Student: The target is a cyclophilin TM1367-like domain-containing protein, or possibly one domain of it. Its site combines strands bearing aromatic and acidic side chains with proline-containing loops.

The target sequence is: MAERKIRITAGSVSAEARLDGSKTAQAIWDALPLTAKAETWGDEIYFAVPVHLKEELPKDVVAMGDLGYWPPGSAFCVFFGPTPASQGEEIRPASPVNVFGRLIGDPKAFKKVRSGTAVRIEQFEPRGFGSAAGEPATRRGPSQ

The starting minibinder is: NEELSEGEFEEAKAQLRRKIKRLKVEVKRMLEQVKDKRKREKFNNIYKALEKLRDVLNDPDISQLVFLKTIFAAKHLQRGIQ

Predicted structure:
């Protein structure tokens, strides 16, 4: 399956994430780019998104760096440590979430994000390519 | 559209604060009865989580979305008390 990557920017923090093959991941991908303001909930930031989904194999406990969709609030969640609902060192959402991706790099970088911070989520295209637009125009000669 | 009016939201927050208070009392009662070290540690962790939820509710700028998370979290902690 083609790997879909996104970039999450929250104030001074920027990180990439890989999306999985879930229907949740597809729906989030199709809604990008998104902007929002972060809310915090322990070592989680989250924000409502204009994507309305049902539960999809939801998890009660998640892993460091997971991206989750929380159906009750239609929220995109980024997990980087324990939450107020956690018991001990587990990472526990307020209620089960659809895990749909995972951060690349160190998720703990998000610990400095405060409530109200502007967030942008966008599709990440590593092909990078400026338009190389001049290339097609100069190289079309033989093809009709 | 607004989910709750300002008055309804204040009343909902007050109700959840009372529920959390009752749950904390219930956990303390369980700790008086339970001797097993693992069960005691579990109840202590639930108590600490209930205190964190109370602190969330004490934020004067709490949003309705954060409040909704706190409702769901309290419900799930309640199940851990039995």
């Amino acid at each position: 399956m083609a790997e879909r990557k996104i970039r999450i920017t929250a104030g001074s923090v920027s990180a990439e994430a890989r999306l999985d093959g879930s229907k949740t991941a597809q729906a989030i991908w199709d809604a990008l780019p998104l902007t929002a303001k972060a809310e915090t909930w322990g070592d989680e930031i989250y924000f409502a998104v204009p994507v309305h989904l049902k539960e999809e194999l939801p998890k009660d406990v998640v892993a460091m760096g997971d991206l989750g969709y929380w159906p009750p609030g239609s929220a995109f969640c980024v997990f980087f440590g324990p939450t107020p609902a956690s018991q001990g060192e587990e990472i526990r959402p307020a209620s089960p979430v659809n895990v749909f991706g995972r951060l690349i790099g160190d998720p703990k970088a998000f610990k400095k994000v405060r409530s109200g911070t502007a967030v942008r989520i966008e599709q990440f295209e590593p092909r990078g390519f400026g338009s190389a637009a001049g290339e097609p125009a100069t190289r079309r000669g033989p093809s009709q | 559209n607004e989910e709750l009016s300002e008055g309804e939201f204040e009343e909902a927050k007050a109700q959840l604060r009372r529920k959390i208070k009752r749950l904390k009392v219930e956990v303390k009662r369980m700790l008086e009865q339970v001797k097993d070290k693992r069960k005691r540690e579990k109840f202590n962790n639930i108590y600490k989580a209930l205190e964190k939820l109370r602190d969330v509710l004490n934020d004067p700028d709490i949003s309705q979305l954060v409040f909704l998370k706190t409702i769901f979290a309290a419900k799930h902690l309640q199940r851990g008390i039995q």

What kind of evidence do we have?

Tutor: All structures and binding outcomes here are computed rather than measured. Each variant is built on the current lead and compared with it.

Student: The binder's Ala73, in helix 3, sits against target Trp41 and Ala94, with a backbone hydrogen bond to the latter. What does Ala73Arg do?

Tutor: The modelled interaction gets much weaker, and no reliable binding arrangement emerges. Arginine probably cannot fit where a methyl group sits.

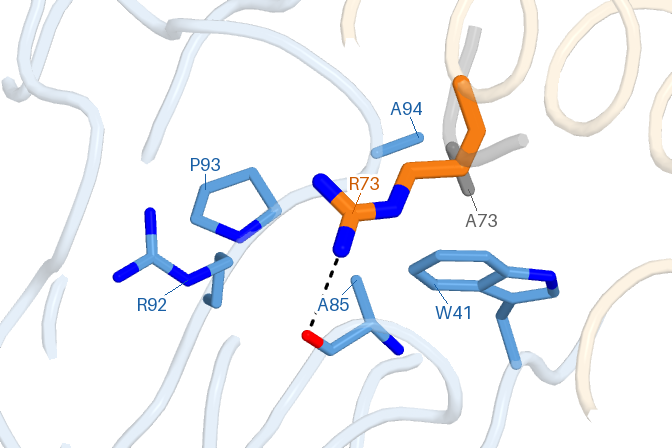
Ala73Arg near target Trp41 and Ala94, with the old side chain gray, the new one orange and target residues blue. Here and below, any dashes link polar atoms that lie close in one sampled model; only those that persist from model to model count as bonds in the text.

Student: Thr70, on the same helix, grazes target Trp41. How about Thr70Tyr?

Tutor: It weakens the modelled interaction. The binder's placement becomes uncertain, perhaps because the ring needs too much room.

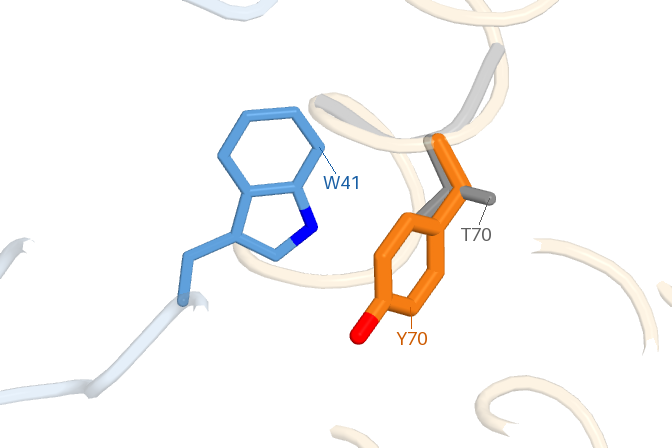
Thr70Tyr beside target Trp41.

Student: In binder helix 2, Ala49 lightly touches target Pro84 and Ser86. What follows from Ala49Glu?

Tutor: A weaker modelled interaction. Glutamate only brushes those residues and target Thr83, while binder Lys52 loses its contact with Pro84. The larger, charged group may disturb the fit against this loop.

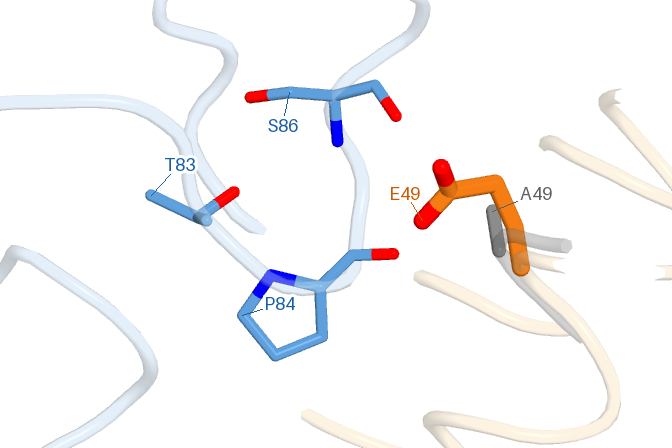
Ala49Glu with target Thr83, Pro84 and Ser86.

Student: And Ala49Trp, at that same light contact?

Tutor: The modelled interaction becomes far weaker, with no dependable pose. Both substitutions suggest that space here is limited.

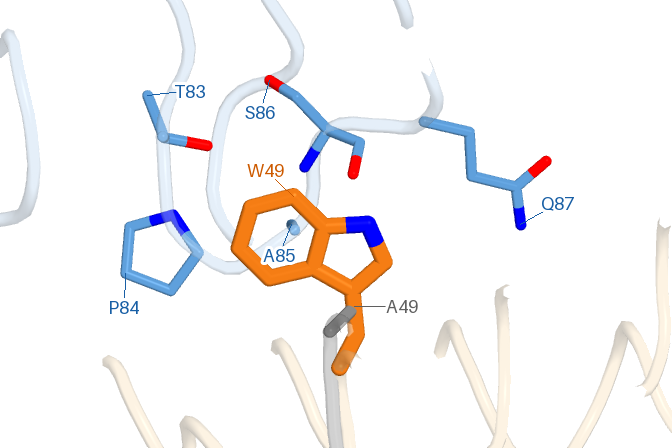
Ala49Trp beside target residues Thr83 through Gln87.

Student: Lys52, also in helix 2, rests on target Pro84. What happens with Lys52Arg?

Tutor: The modelled interaction gets much stronger, and this becomes the current lead. Arginine keeps that contact and hydrogen-bonds to the target backbone at Pro84 and Ser86. Its guanidinium group offers several donors, which likely lets it bridge the loop's carbonyls.

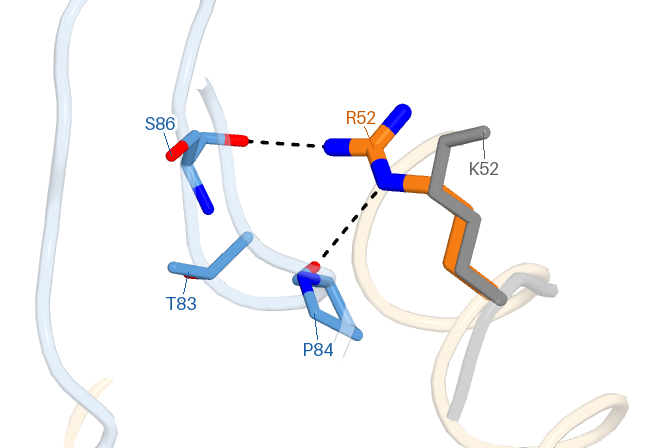
Lys52Arg with target Thr83, Pro84 and Ser86.

Student: His76 in binder helix 3 lies against target Ser95 and Pro96. What about His76Glu?

Tutor: This strengthens the modelled interaction, so Glu76 joins Arg52 in the current lead. Glutamate keeps only the Ser95 contact, leaving the gain unexplained by the contacts.

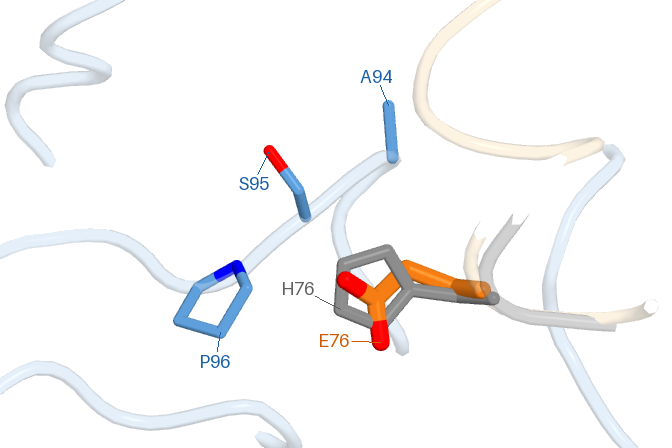
His76Glu near target Ser95 and Pro96.

Student: Back at binder Thr70 and its faint contact with target Trp41, what does Thr70Glu do?

Tutor: The modelled interaction weakens sharply. Glutamate hydrogen-bonds to Trp41, but the binder shifts. Its Leu65 gains contacts, while its Arg52 loses both backbone bonds and its Asn45 leaves target Gln87. Those losses apparently outweigh the gains.

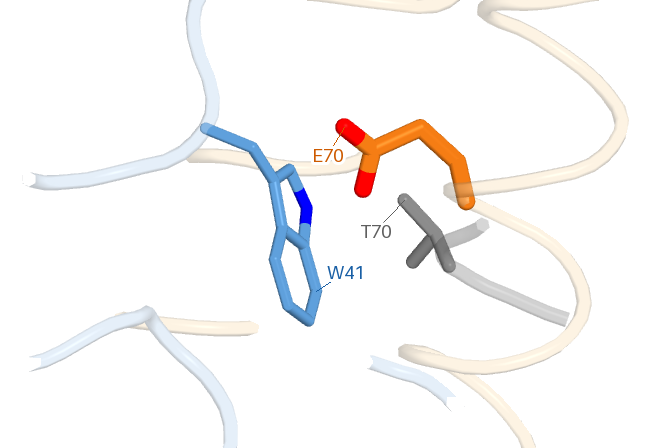
Thr70Glu beside target Trp41.

Student: Leu53 in binder helix 2 nestles against target Trp41 and Pro84. How does Leu53His fare?

Tutor: The modelled interaction is much weaker. Histidine touches both and adds target Ala85, but binder Val56 loses Pro84. A polar ring probably suits this nonpolar patch poorly.

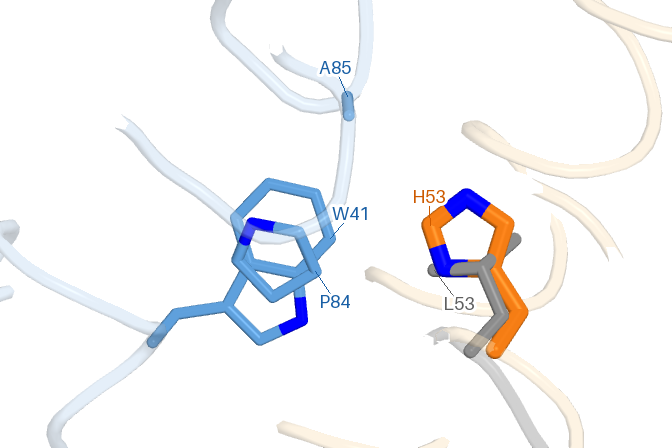
Leu53His with target Trp41, Pro84 and Ala85.

Student: What about Leu53Met, against the same two rings?

Tutor: The modelled interaction gets weaker. Methionine retains both contacts, so these alone give no explanation. Leucine's branched, less flexible shape may fit better.

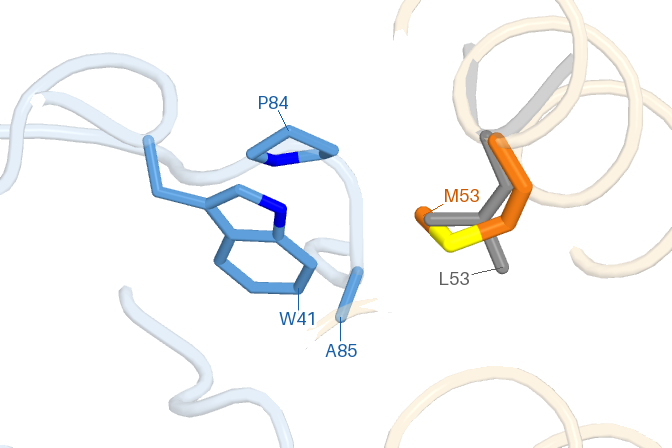
Leu53Met near target Trp41 and Pro84.

Student: And Leu53Glu in that spot?

Tutor: It greatly weakens the modelled interaction. Glutamate hardly reaches either ring, although binder Phe72 gains contact with target Ala94. A carboxylate is probably costly to strip of water here.

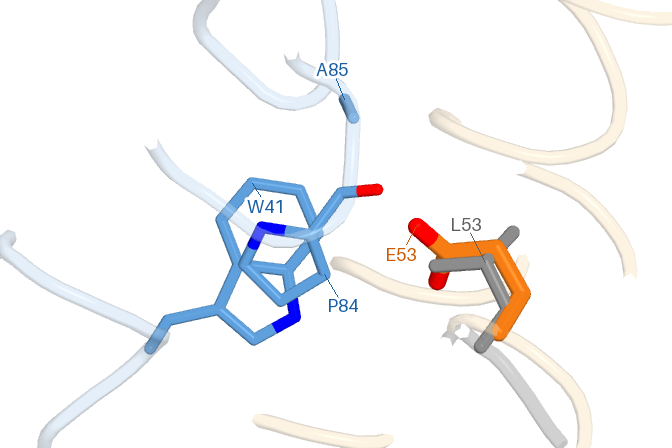
Leu53Glu near target Trp41 and Pro84.

Student: Binder Arg52 rests on target Pro84 and bonds to the loop backbone. What does Arg52Ile do?

Tutor: The modelled interaction gets far weaker. Isoleucine still meets Pro84, but its side chain cannot hydrogen-bond. New contacts from binder Val66 and Leu77 fail to compensate, suggesting that arginine's bonds matter.

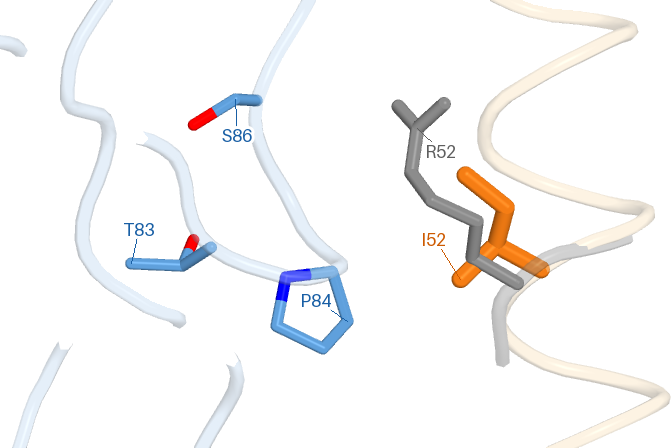
Arg52Ile with target Pro84 and Ser86.

Student: How about Ala73Ile, where the binder's alanine meets target Trp41 and Ala94?

Tutor: The result is a much weaker modelled interaction. Isoleucine keeps both neighbors, but binder Leu53 loses target Trp41 and Pro84, and binder Arg52 loses its bond to target Ser86. The added bulk may wedge helix 2 away.

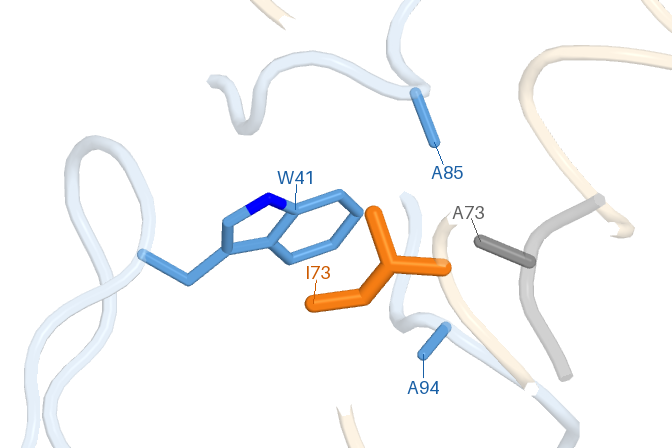
Ala73Ile with target Trp41, Ala85 and Ala94.

Student: What does Thr70Lys do where the binder skims target Trp41?

Tutor: The modelled interaction weakens greatly. Lysine finds no lasting partner, and the binder shifts. Its Leu65 gains contacts, while its Arg52 loses target Pro84 and its Asn45 loses target Gln87. Since either charge brings similar disruption, long charged side chains seem unsuitable here.

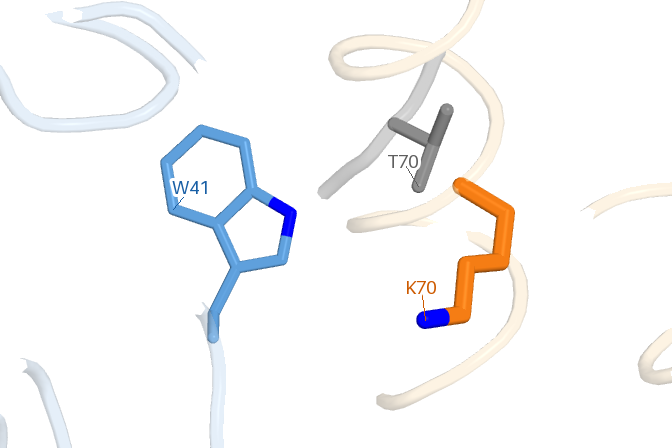
Thr70Lys beside target Trp41.

Student: Val66 in binder helix 3 touches target Glu39, and its backbone hydrogen-bonds to target Tyr46. What about Val66Lys?

Tutor: The modelled interaction gets stronger, and the current lead now carries Lys66 with Arg52 and Glu76. Lysine bonds to the backbone of target Thr40 and lies against target Trp41 and Tyr46. Binder Val56 gains Trp41 and binder Leu65 gains target Gly73, though binder Leu53 loses target Pro84. Lysine's hydrocarbon stem likely suits the rings while its amine reaches a carbonyl.

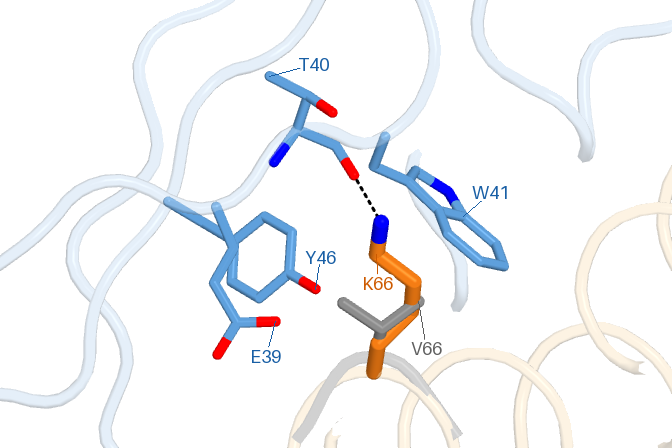
Val66Lys with target Glu39, Thr40, Trp41 and Tyr46.

Student: Leu68, further along that helix, contacts target Trp70 and Pro72. How does Leu68Phe compare?

Tutor: The modelled interaction is about the same, so leucine stays. Phenylalanine only brushes Trp70, suggesting some tolerance for looser packing here.

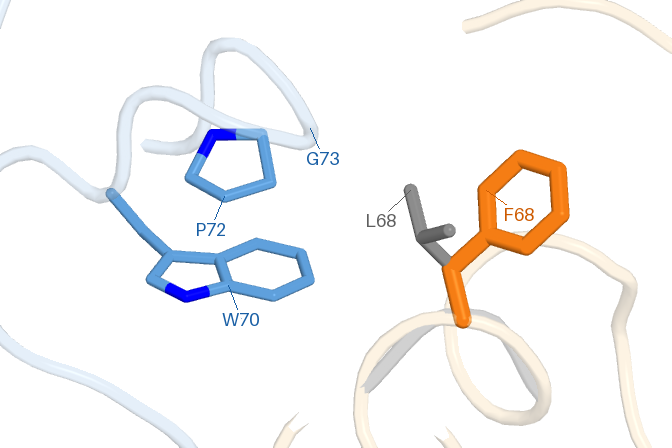
Leu68Phe near target Trp70 and Pro72.

Student: The binder's neighboring Lys69 lies among target Trp41, Tyr46, Trp70 and Ala94, forming a salt bridge with target Glu44. What happens with Lys69Tyr?

Tutor: The modelled interaction hardly changes, and the current lead keeps lysine. Tyrosine retains those neighbors and both touches and hydrogen-bonds to Glu44, while binder Leu65 loses target Gly73. Ring packing and a hydroxyl may offset the lost salt bridge.

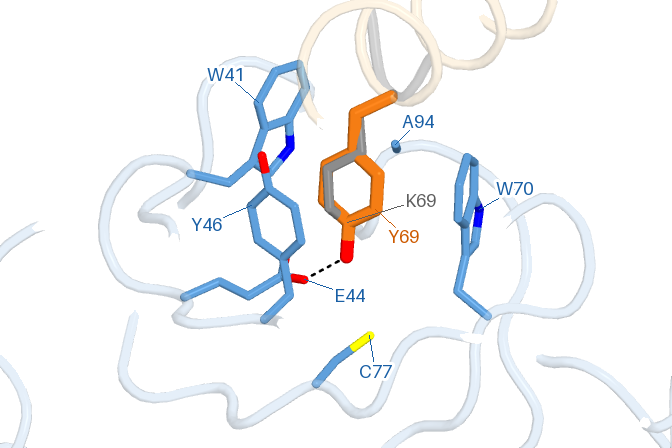
Lys69Tyr among target Trp41, Glu44, Tyr46 and Trp70.

Student: And Thr70Val, at the binder's glancing contact with target Trp41?

Tutor: The modelled interaction holds roughly steady, so threonine remains. Valine sits more fully against Trp41. It resembles threonine in shape, suggesting that compactness matters more than the hydroxyl.

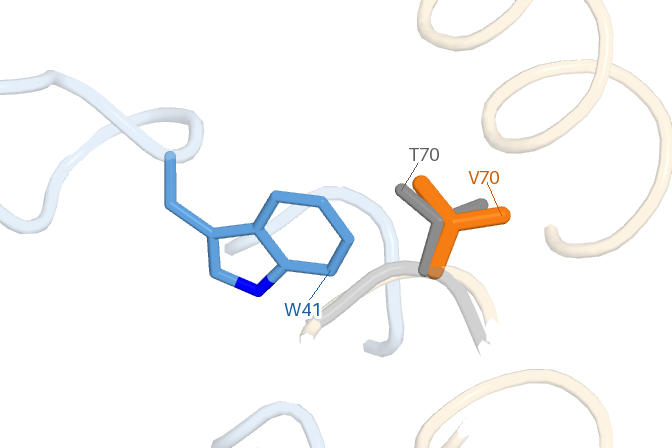
Thr70Val beside target Trp41.

Student: Which design comes out best overall?

Tutor: The one carrying Lys52Arg + Val66Lys + His76Glu. Its modelled interaction is much stronger than the starting design's, and its interface is confidently predicted.

Its sequence is: NEELSEGEFEEAKAQLRRKIKRLKVEVKRMLEQVKDKRKREKFNNIYKALERLRDVLNDPDISQLKFLKTIFAAKELQRGIQ

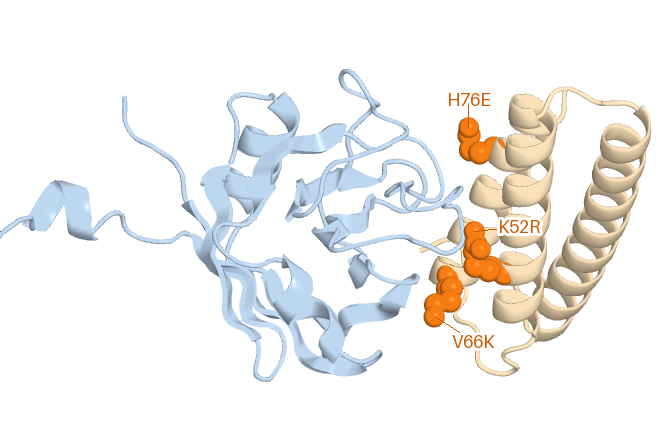
The final complex, with the target pale blue, the binder pale orange and the side chains changed by Lys52Arg + Val66Lys + His76Glu as orange spheres.

Student: So what does this target want from a binder?

Tutor: The predictions favor nonpolar packing around target Trp41 and Pro84, flanked by hydrogen bonds to the target backbone. On binder helix 2, that means arginine at 52 for the loop and leucine at 53, supported by Val56.

On binder helix 3, they favor lysine at 66 to reach target Thr40, and glutamate over histidine at 76 for unclear reasons. Position 69 accepts lysine or tyrosine, each lying among the aromatic rings while engaging target Glu44. Binder Phe72, which is not varied, covers target Trp70 and Pro72 alongside position 68, where leucine and phenylalanine fare alike.

The predictions also favor keeping the binder compact at close approaches, with alanine at 49 and 73 and threonine or valine at 70. They disfavor bulky or long charged side chains at those positions, polar groups at 53, and giving up the hydrogen bonds at 52.